The target is a helix-turn-helix DNA binding domain protein from Stormageddonvirus. The site is mostly helical and combines a stretch near the C-terminus with a patch from earlier in the chain.

Target sequence: MTAPDQPISLERALQLRKAGATIPRLARMTQLPVNEFQGELAALLFDKHPGVDSDTALALEQLDALTAGLWPKVVAGDPSAVSQVLNVASRREVLLSKPQRRTPSQKLDSAVAELVARTRGTYGEADDEGIEQS

Starting minibinder, 71 residues: SSLREREKARQAREIFELIKNVMEALKEFPPEKAIDIAESVFNILYAISKGDPEMVEKLRKAKEYYLKELQ

The two are predicted to dock like this:
């Protein structure tokens, strides 16, 4: 019997997704149906990269993680790490410079992401009740 | 208070406009898939809104309306 005590967070699921975990596995780990998990993940990626489709946003997250992992070696002057970070930067620039054609799926992902983010902002309970704003 | 109630009503209206946008986007999909996605979307909204019974009831009515329209 392997029922988890708690579902993993969406932030944790994104970290695993960046590392290659499959959508069906992550849906199980978050205890969400696959379609609902995909919507939640799309909303999280939209929040991190507004105006960019979910697949591109995920790729950007992966490239940024690679840069972060290489950075200590870059600071130490490792020529191979420097070359790898420059390659990552070049791929990142290509992703950001391509014209974005929105398919019906991409339009849907954007609309769902905005809806979920707004609903969470309005009806979601914060963990810290002391969140007081100006 | 009534100020809080008016702000909550305004925010709910904005959310229902966004629901409408999602349902419009679903019209590009085969009805069977659109209905499945719509049910998943409403389940997410229920989970977020479960502390507000008025919102949950409004979502339930909206779900009934849109699932019929997506047929």
């Amino acid at each position: 019997m392997t029922a988890p005590d708690q579902p993993i967070s969406l932030e944790r699921a994104l970290q695993l997704r960046k590392a290659g975990a499959t959508i069906p596995r992550l849906a199980r780990m978050t205890q969400l149906p696959v379609n609902e998990f995909q919507g939640e993940l799309a909303a999280l990626l939209f929040d991190k990269h507004p105006g960019v489709d979910s697949d591109t946003a995920l790729a950007l997250e992966q490239l940024d993680a690679l840069t972060a992992g290489l950075w200590p070696k870059v600071v130490a002057g490792d020529p191979s790490a420097v070359s790898q970070v420059l390659n990552v930067a070049s791929r990142r620039e290509v992703l950001l410079s391509k014209p974005q054609r929105r398919t019906p799926s991409q339009k849907l992902d954007s609309a769902v992401a905005e809806l979920v983010a707004r609903t969470r902002g309005t009806y979601g309970e914060a963990d810290d009740e002391g969140i007081e704003q100006s | 208070s009534s100020l809080r109630e008016r702000e909550k009503a305004r925010q709910a209206r904005e959310i229902f406009e966004l629901i409408k946008n999602v349902m419009e986007a679903l019209k590009e999909f085969p009805p069977e898939k659109a209905i499945d996605i719509a049910e998943s979307v409403f389940n997410i909204l229920y989970a977020i809104s479960k502390g507000d019974p008025e919102m949950v009831e409004k979502l339930r009515k909206a779900k009934e309306y849109y699932l019929k329209e997506l047929q």

Binder helix 1 lies along the target's P104 to Y123 stretch, which includes nonpolar L108, V112 and L115. Helix 2 shares that surface and also meets the target's polar N35, E36 and E40, while helix 3 reaches target Y123. All structures and binding changes here come from computation, not measurement.

Each design is compared with the reference, meaning the best design so far, beginning with the starting one. Mutations are always in the binder and carry forward only when their design becomes the reference.

The first design adds I15S and A25T, and it is predicted to be a weaker binder than the reference. In helix 1, I15 rests against target R118, T119, T122 and Y123, whereas serine keeps only a hydrogen bond to T119. T25 adds target K107 to alanine's contact with L108. New polar contacts appear elsewhere too, but they may not repay the surface lost at position 15.

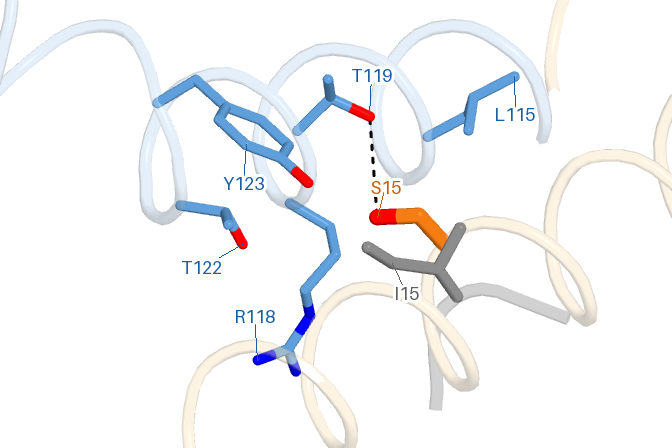
Binder I15S beside target R118, T119, T122 and Y123, with the old side chain gray, the new one orange and target residues blue. In every panel, a dashed line is a polar contact in that particular model; the text counts only contacts that most of the models share.

With L45A and D52T included, the binder is expected to underperform the reference by a wide margin. L45 in helix 2 normally covers target L115 and T119, and D52 in the following loop touches target Y123. The variant cannot be placed reliably, so its contacts are unknown. A cavity left by alanine is a plausible cause, though the loop change may also matter.

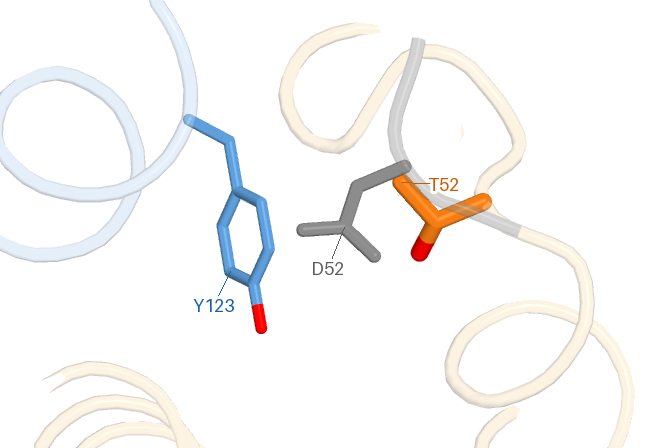
Binder D52T near target Y123.

With S40Y and D52V, the modelled binder holds the target less firmly. The small S40 in helix 2 sits against target N35 and E36. Tyrosine only grazes N35, Q38 and G39, and the binder shifts position, which suggests the ring fits poorly here. V52 keeps the contact with target Y123.

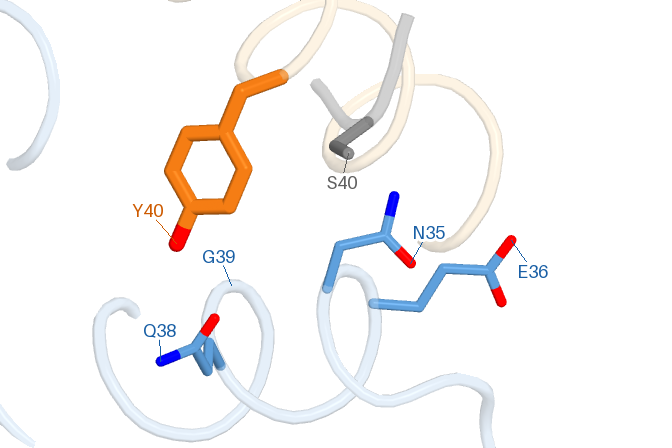
Binder S40Y among target N35, E36, Q38 and G39.

What happens with I44L and L45I is that predicted binding stays about where it was. Position 44 keeps target V116 but gives up E36 and E40, while position 45 adds V116 to its contacts with target L115 and T119. Elsewhere, polar contacts are gained and some packing is lost. Both swaps preserve size and hydrophobicity, so the differences may roughly cancel.

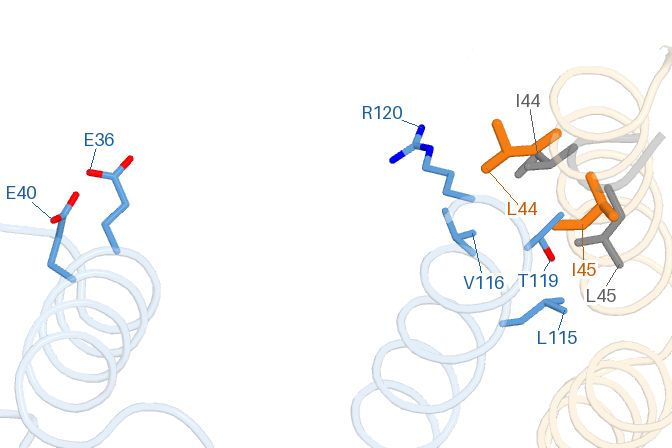
Binder I44L and L45I with target E36, E40, L115, V116 and T119.

The next design combines I19L, S40A, I48V and M55Y, and it comes out a far weaker binder in the prediction. In the reference, I19 meets target L115, S40 meets target N35 and E36, I48 lies across target T119, R120 and Y123, and M55 also touches Y123. The changes look modest, but they disturb packing in all three helices. No dependable complex emerges, and I can't single out a culprit.

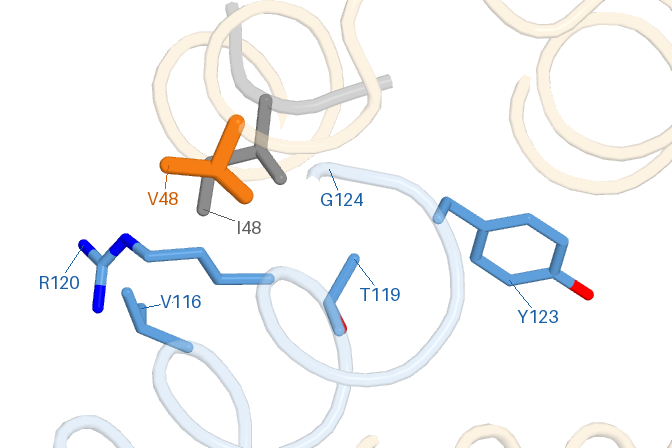
Binder I48V next to target T119, R120 and Y123.

As long as Q11R, A25L, D36E and N43D come together, the binder is expected to track the reference closely. In helix 1, R11 touches target T122 as glutamine did, and L25 reaches target K107 as well as L108. In helix 2, the hydrogen bonds from D36 to target N35 and from N43 to target E36 both disappear. Either those bonds are worth little, or the larger residue at 25 compensates.

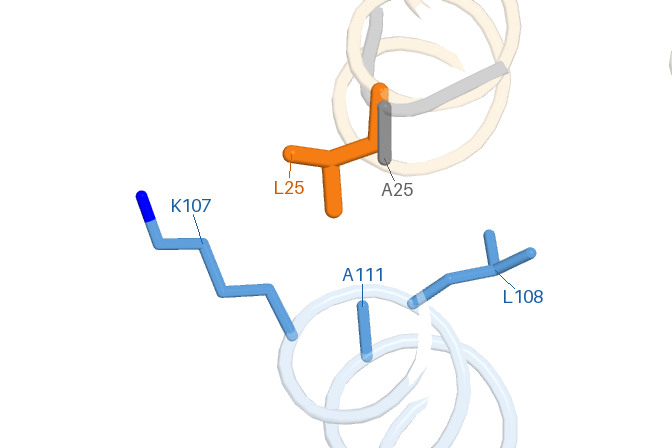
Binder A25L by target K107, L108 and A111, with the old binder overlaid on the new pose.

With D36E and M55F, the binder holds the target about as firmly in the model. Position 36 again loses its hydrogen bond to target N35, and phenylalanine takes over methionine's contact with target Y123. Binder E28 also picks up a salt bridge to target K107. An aromatic ring at 55 seems acceptable, but this pair shows no net benefit.

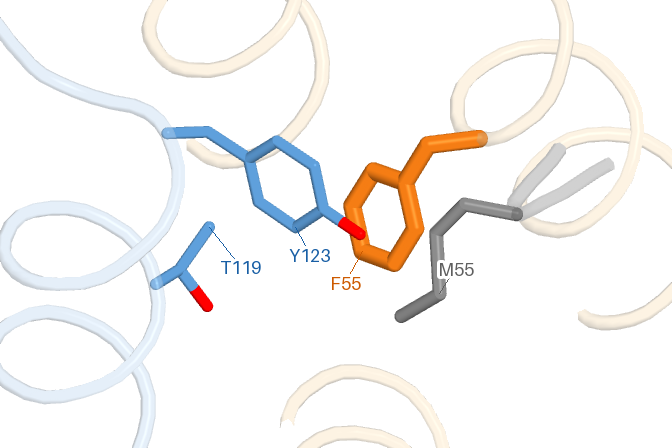
Binder M55F with target T119 and Y123.

Add F29M and S49Y, and predicted binding drops sharply. F29, in the loop after helix 1, covers target P104 and L108, while S49 in helix 2 only brushes target T119 and Y123. The variant has no trustworthy placement. Losing a rigid ring at one end of the site could be responsible, as could crowding at the other.

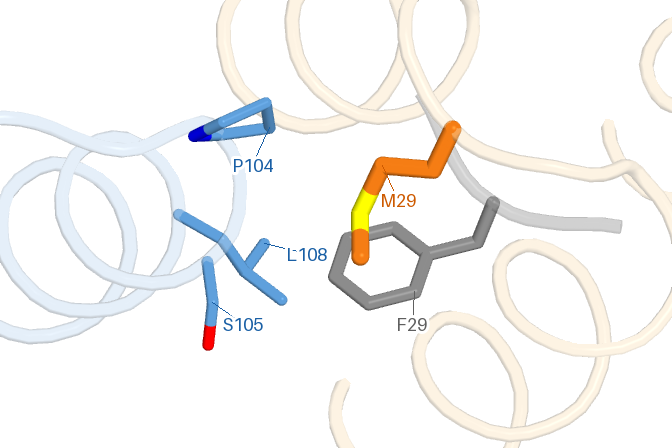
Binder F29M near target P104, S105 and L108.

Built from the same reference, the E28N and F29Y design is predicted to be the weaker binder. E28 at the end of helix 1 leans on target P104, which asparagine hardly reaches. Y29 keeps target L108 but loses P104. Together they leave the proline largely uncovered, which probably accounts for the decline.

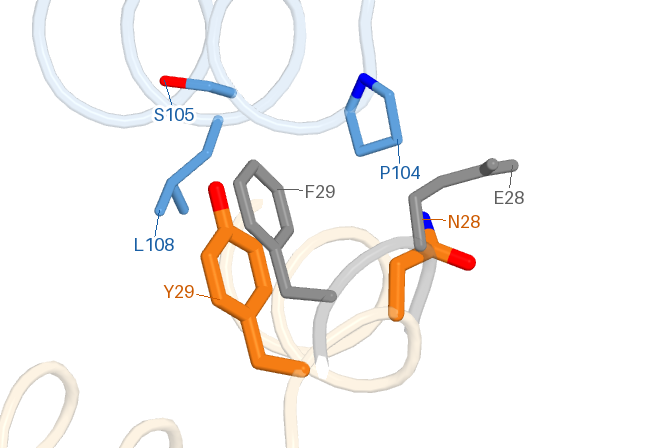
Binder E28N and F29Y with target P104, S105 and L108.

A binder carrying A25L, E39P, N43M and D52P is expected to fall far short of the reference. A25 touches target L108, N43 hydrogen bonds to target E36, D52 meets target Y123, and E39 has no lasting contact. The new complex is too uncertain to read. Since A25L appeared earlier without a net loss, I suspect the prolines, especially P39, which would interrupt backbone hydrogen bonding within helix 2.

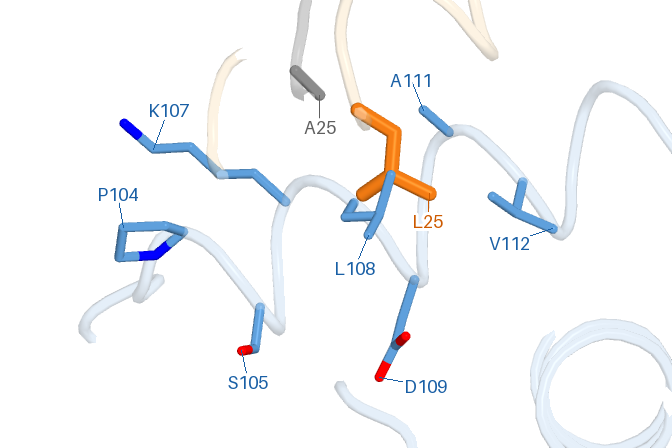
Binder A25L near target K107, L108 and A111, with the variant overlaid on the earlier design's pose.

With A47R and M55F, the modelled binder holds the target more firmly. A47 in helix 2 makes no steady contact, but arginine reaches the acidic target residues E36 and E40 and forms salt bridges. F55 stays against target Y123, and binder I44 gains target G39. M55F brought no net gain alongside D36E, so the new charge pairing is the likelier source. This design becomes the reference, with both mutations retained.

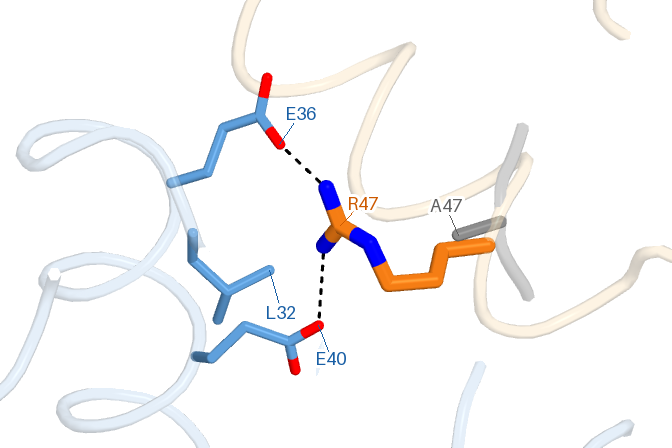
Binder A47R with target L32, E36 and E40.

What N21E, S40G, R47N and E54K do to predicted binding is lower it. N47 still hydrogen bonds to target E36, but the salt bridges are gone, as is binder N43's bond to E36. G40 just skims target N35 and E36, as serine does in this reference, and positions 21 and 54 stay off the target. The lost positive charge is the clearest explanation, though glycine may also loosen helix 2.

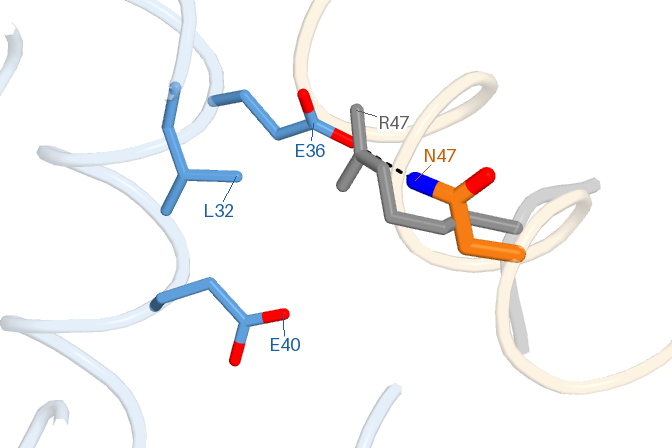
Binder R47N with target L32, E36 and E40.

Next comes the R4N, E28L, I44L and L45M design, computed to be the weaker binder. Position 4 has no steady contact either way, L28 still touches target P104, and M45 still meets target L115 and T119. L44 keeps target G39, E40 and V116 but loses E36. Binder N43 also lets go of E36, and I48 of target Y123, so helix 2 may be seated less snugly.

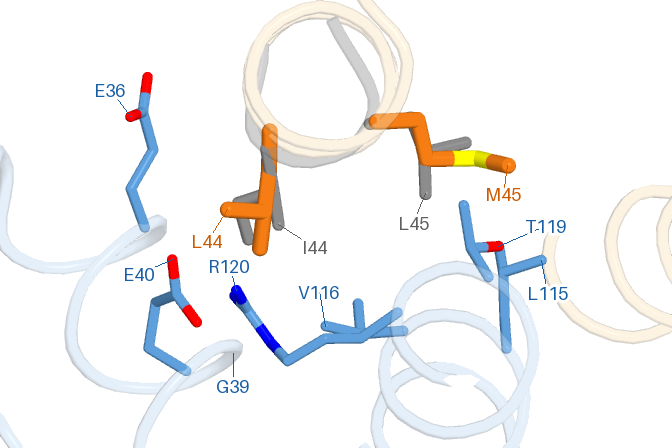
Binder I44L and L45M among target E36, G39, E40, L115, V116 and T119.

With E14G, I15L, E28D and I44G included, the binder is expected to trail the reference badly. G14 forfeits the salt bridge to target R118, and G44 loses all of isoleucine's contact with target E36, G39, E40 and V116. L15 keeps target R118 and T119 but not T122 or Y123, while D28 stays by target P104. The glycines probably cost the most, since they remove interacting side chains and tend to destabilize helices.

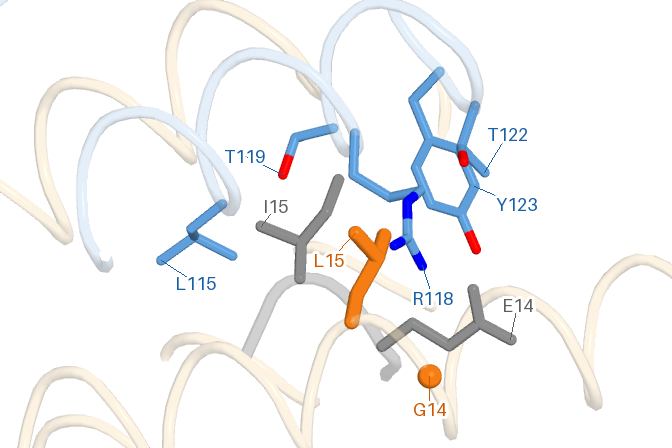
Binder E14G and I15L with target R118, T119, T122 and Y123.

With S40L and R47N, the binder's predicted hold is much less firm. Neither new residue keeps a steady contact, so the salt bridges to target E36 and E40 vanish. The hydrogen bonds from binder D36 and N43 go as well. The drop exceeds that of the other R47N design, perhaps because leucine at 40 keeps helix 2 from settling against the polar patch.

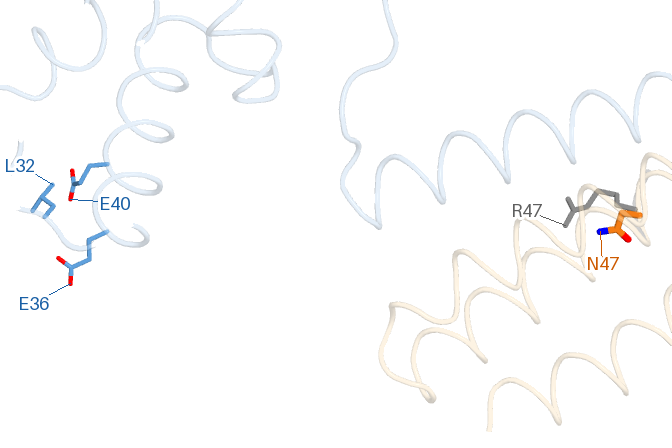
Binder R47N beside target L32, E36 and E40.

When V22M and Y46F go in, predicted binding goes up. V22 in helix 1 touches target A111, V112 and L115, and methionine keeps V112 and L115. Position 46 in helix 2 has no steady target contact before or after, although its neighbor L45 gains target V116. A flexible methionine may fit this nonpolar surface better, but the contacts don't clearly explain the gain. Both mutations carry into the new reference.

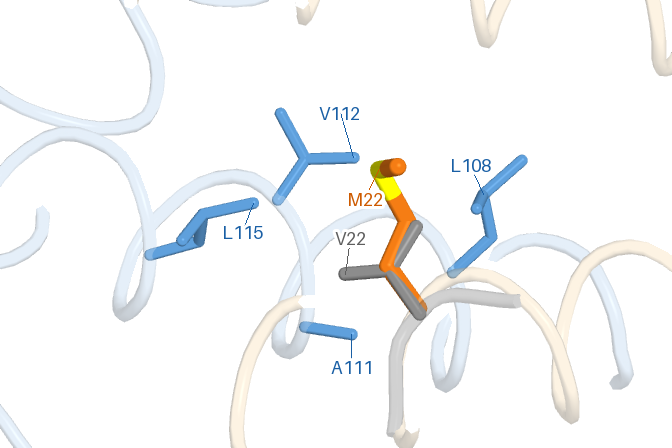
Binder V22M with target L108, A111, V112 and L115.

The K8R, I15Q, A25V and I37W design is built on that reference and is predicted to be the stronger binder. I37 in helix 2 touches only target L108, whereas tryptophan spans N35, L108 and V112, linking both parts of the site. V25 adds target K107 to its L108 contact, and position 8 still just grazes target Y123.

Q15 gives up target T122 and Y123, but it hydrogen bonds to T119 and lies against R118, a combination the shorter serine did not manage. Binder M22 also reaches target A111, and E28 trades target P104 for a salt bridge to K107. The broad tryptophan contact is an appealing explanation, though no mutation is isolated. This becomes the reference, with all four kept.

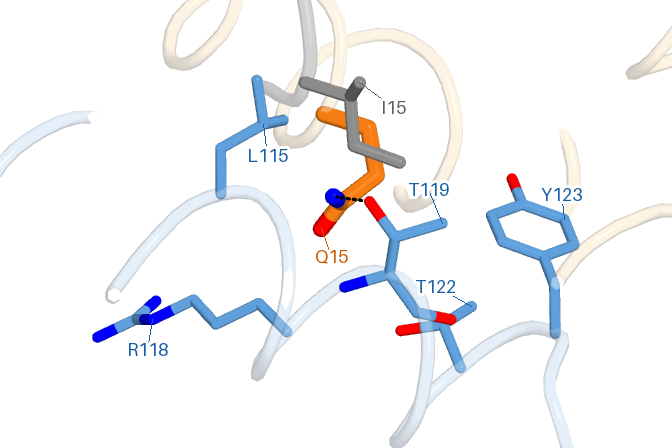
Binder I15Q among target R118, T119, T122 and Y123.

Put L18Y and L26I into the binder, and it is expected to perform far below the reference. In helix 1, L18 fits against target E114, L115 and R118, and L26 against target L108. No reliable arrangement is found for the variant. Tyrosine may be too bulky for its slot, or isoleucine's branching near the backbone may upset the packing at 26.

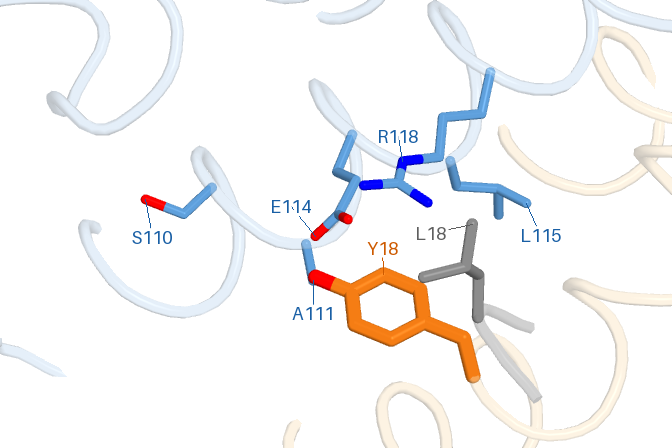
Binder L18Y near target E114, L115 and R118, with the variant overlaid on the earlier design's pose.

With E28V and I44Y, the modelled binder holds the target far less firmly. Valine cannot make E28's salt bridge to target K107, and tyrosine has to fit where I44 nestles among target E36, G39, E40 and V116. The variant's position is uncertain, so crowding at 44 is only an inference.

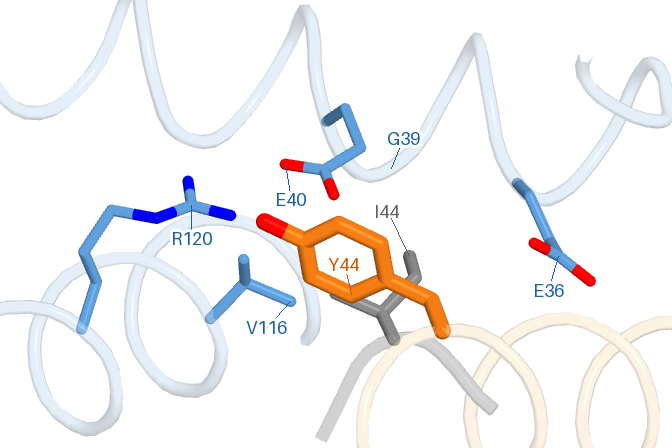
Binder I44Y near target E36, G39, E40 and V116, with the variant overlaid on the earlier design's pose.

The best design overall carries K8R, I15Q, V22M, A25V, I37W, Y46F, A47R and M55F. It has a confidently modelled interface and is predicted to bind far better than the starting design.

Final sequence: SSLRERERARQAREQFELIKNMMEVLKEFPPEKAIDWAESVFNILFRISKGDPEFVEKLRKAKEYYLKELQ

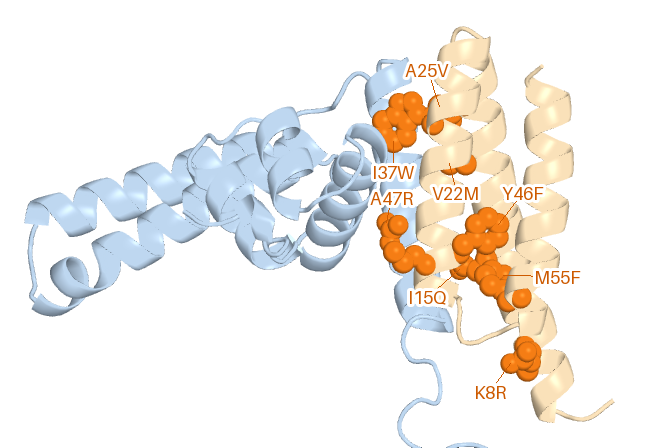
The whole final complex, with the target pale blue, the binder pale orange and side chains that differ from the start as orange spheres.

So what does this target want? The predictions favor close hydrophobic cover over its L108, V112, L115 and V116, supplied by binder L18, I19, M22, V25, L26, W37, V41, I44 and L45. Medium aliphatic side chains suit most of these positions, with room for a large ring at 37. At the ends of the site, they favor binder F29 against target P104, I48 against target T119 and R120, and D52 and F55 beside target Y123.

Around that core they favor matched polar groups, above all arginine at binder position 47 facing target E36 and E40. Binder Q15 bonding to target T119 and E28 pairing with target K107 fit the same pattern, while the hydrogen bond from binder D36 looks dispensable.

The predictions disfavor designs with bulky residues at binder position 40, tyrosine at 18 or 44, very small residues at 44 or 45, or glycine or proline introduced into the interface helices. Each of those came with other mutations, so treat them as likely hazards rather than isolated effects.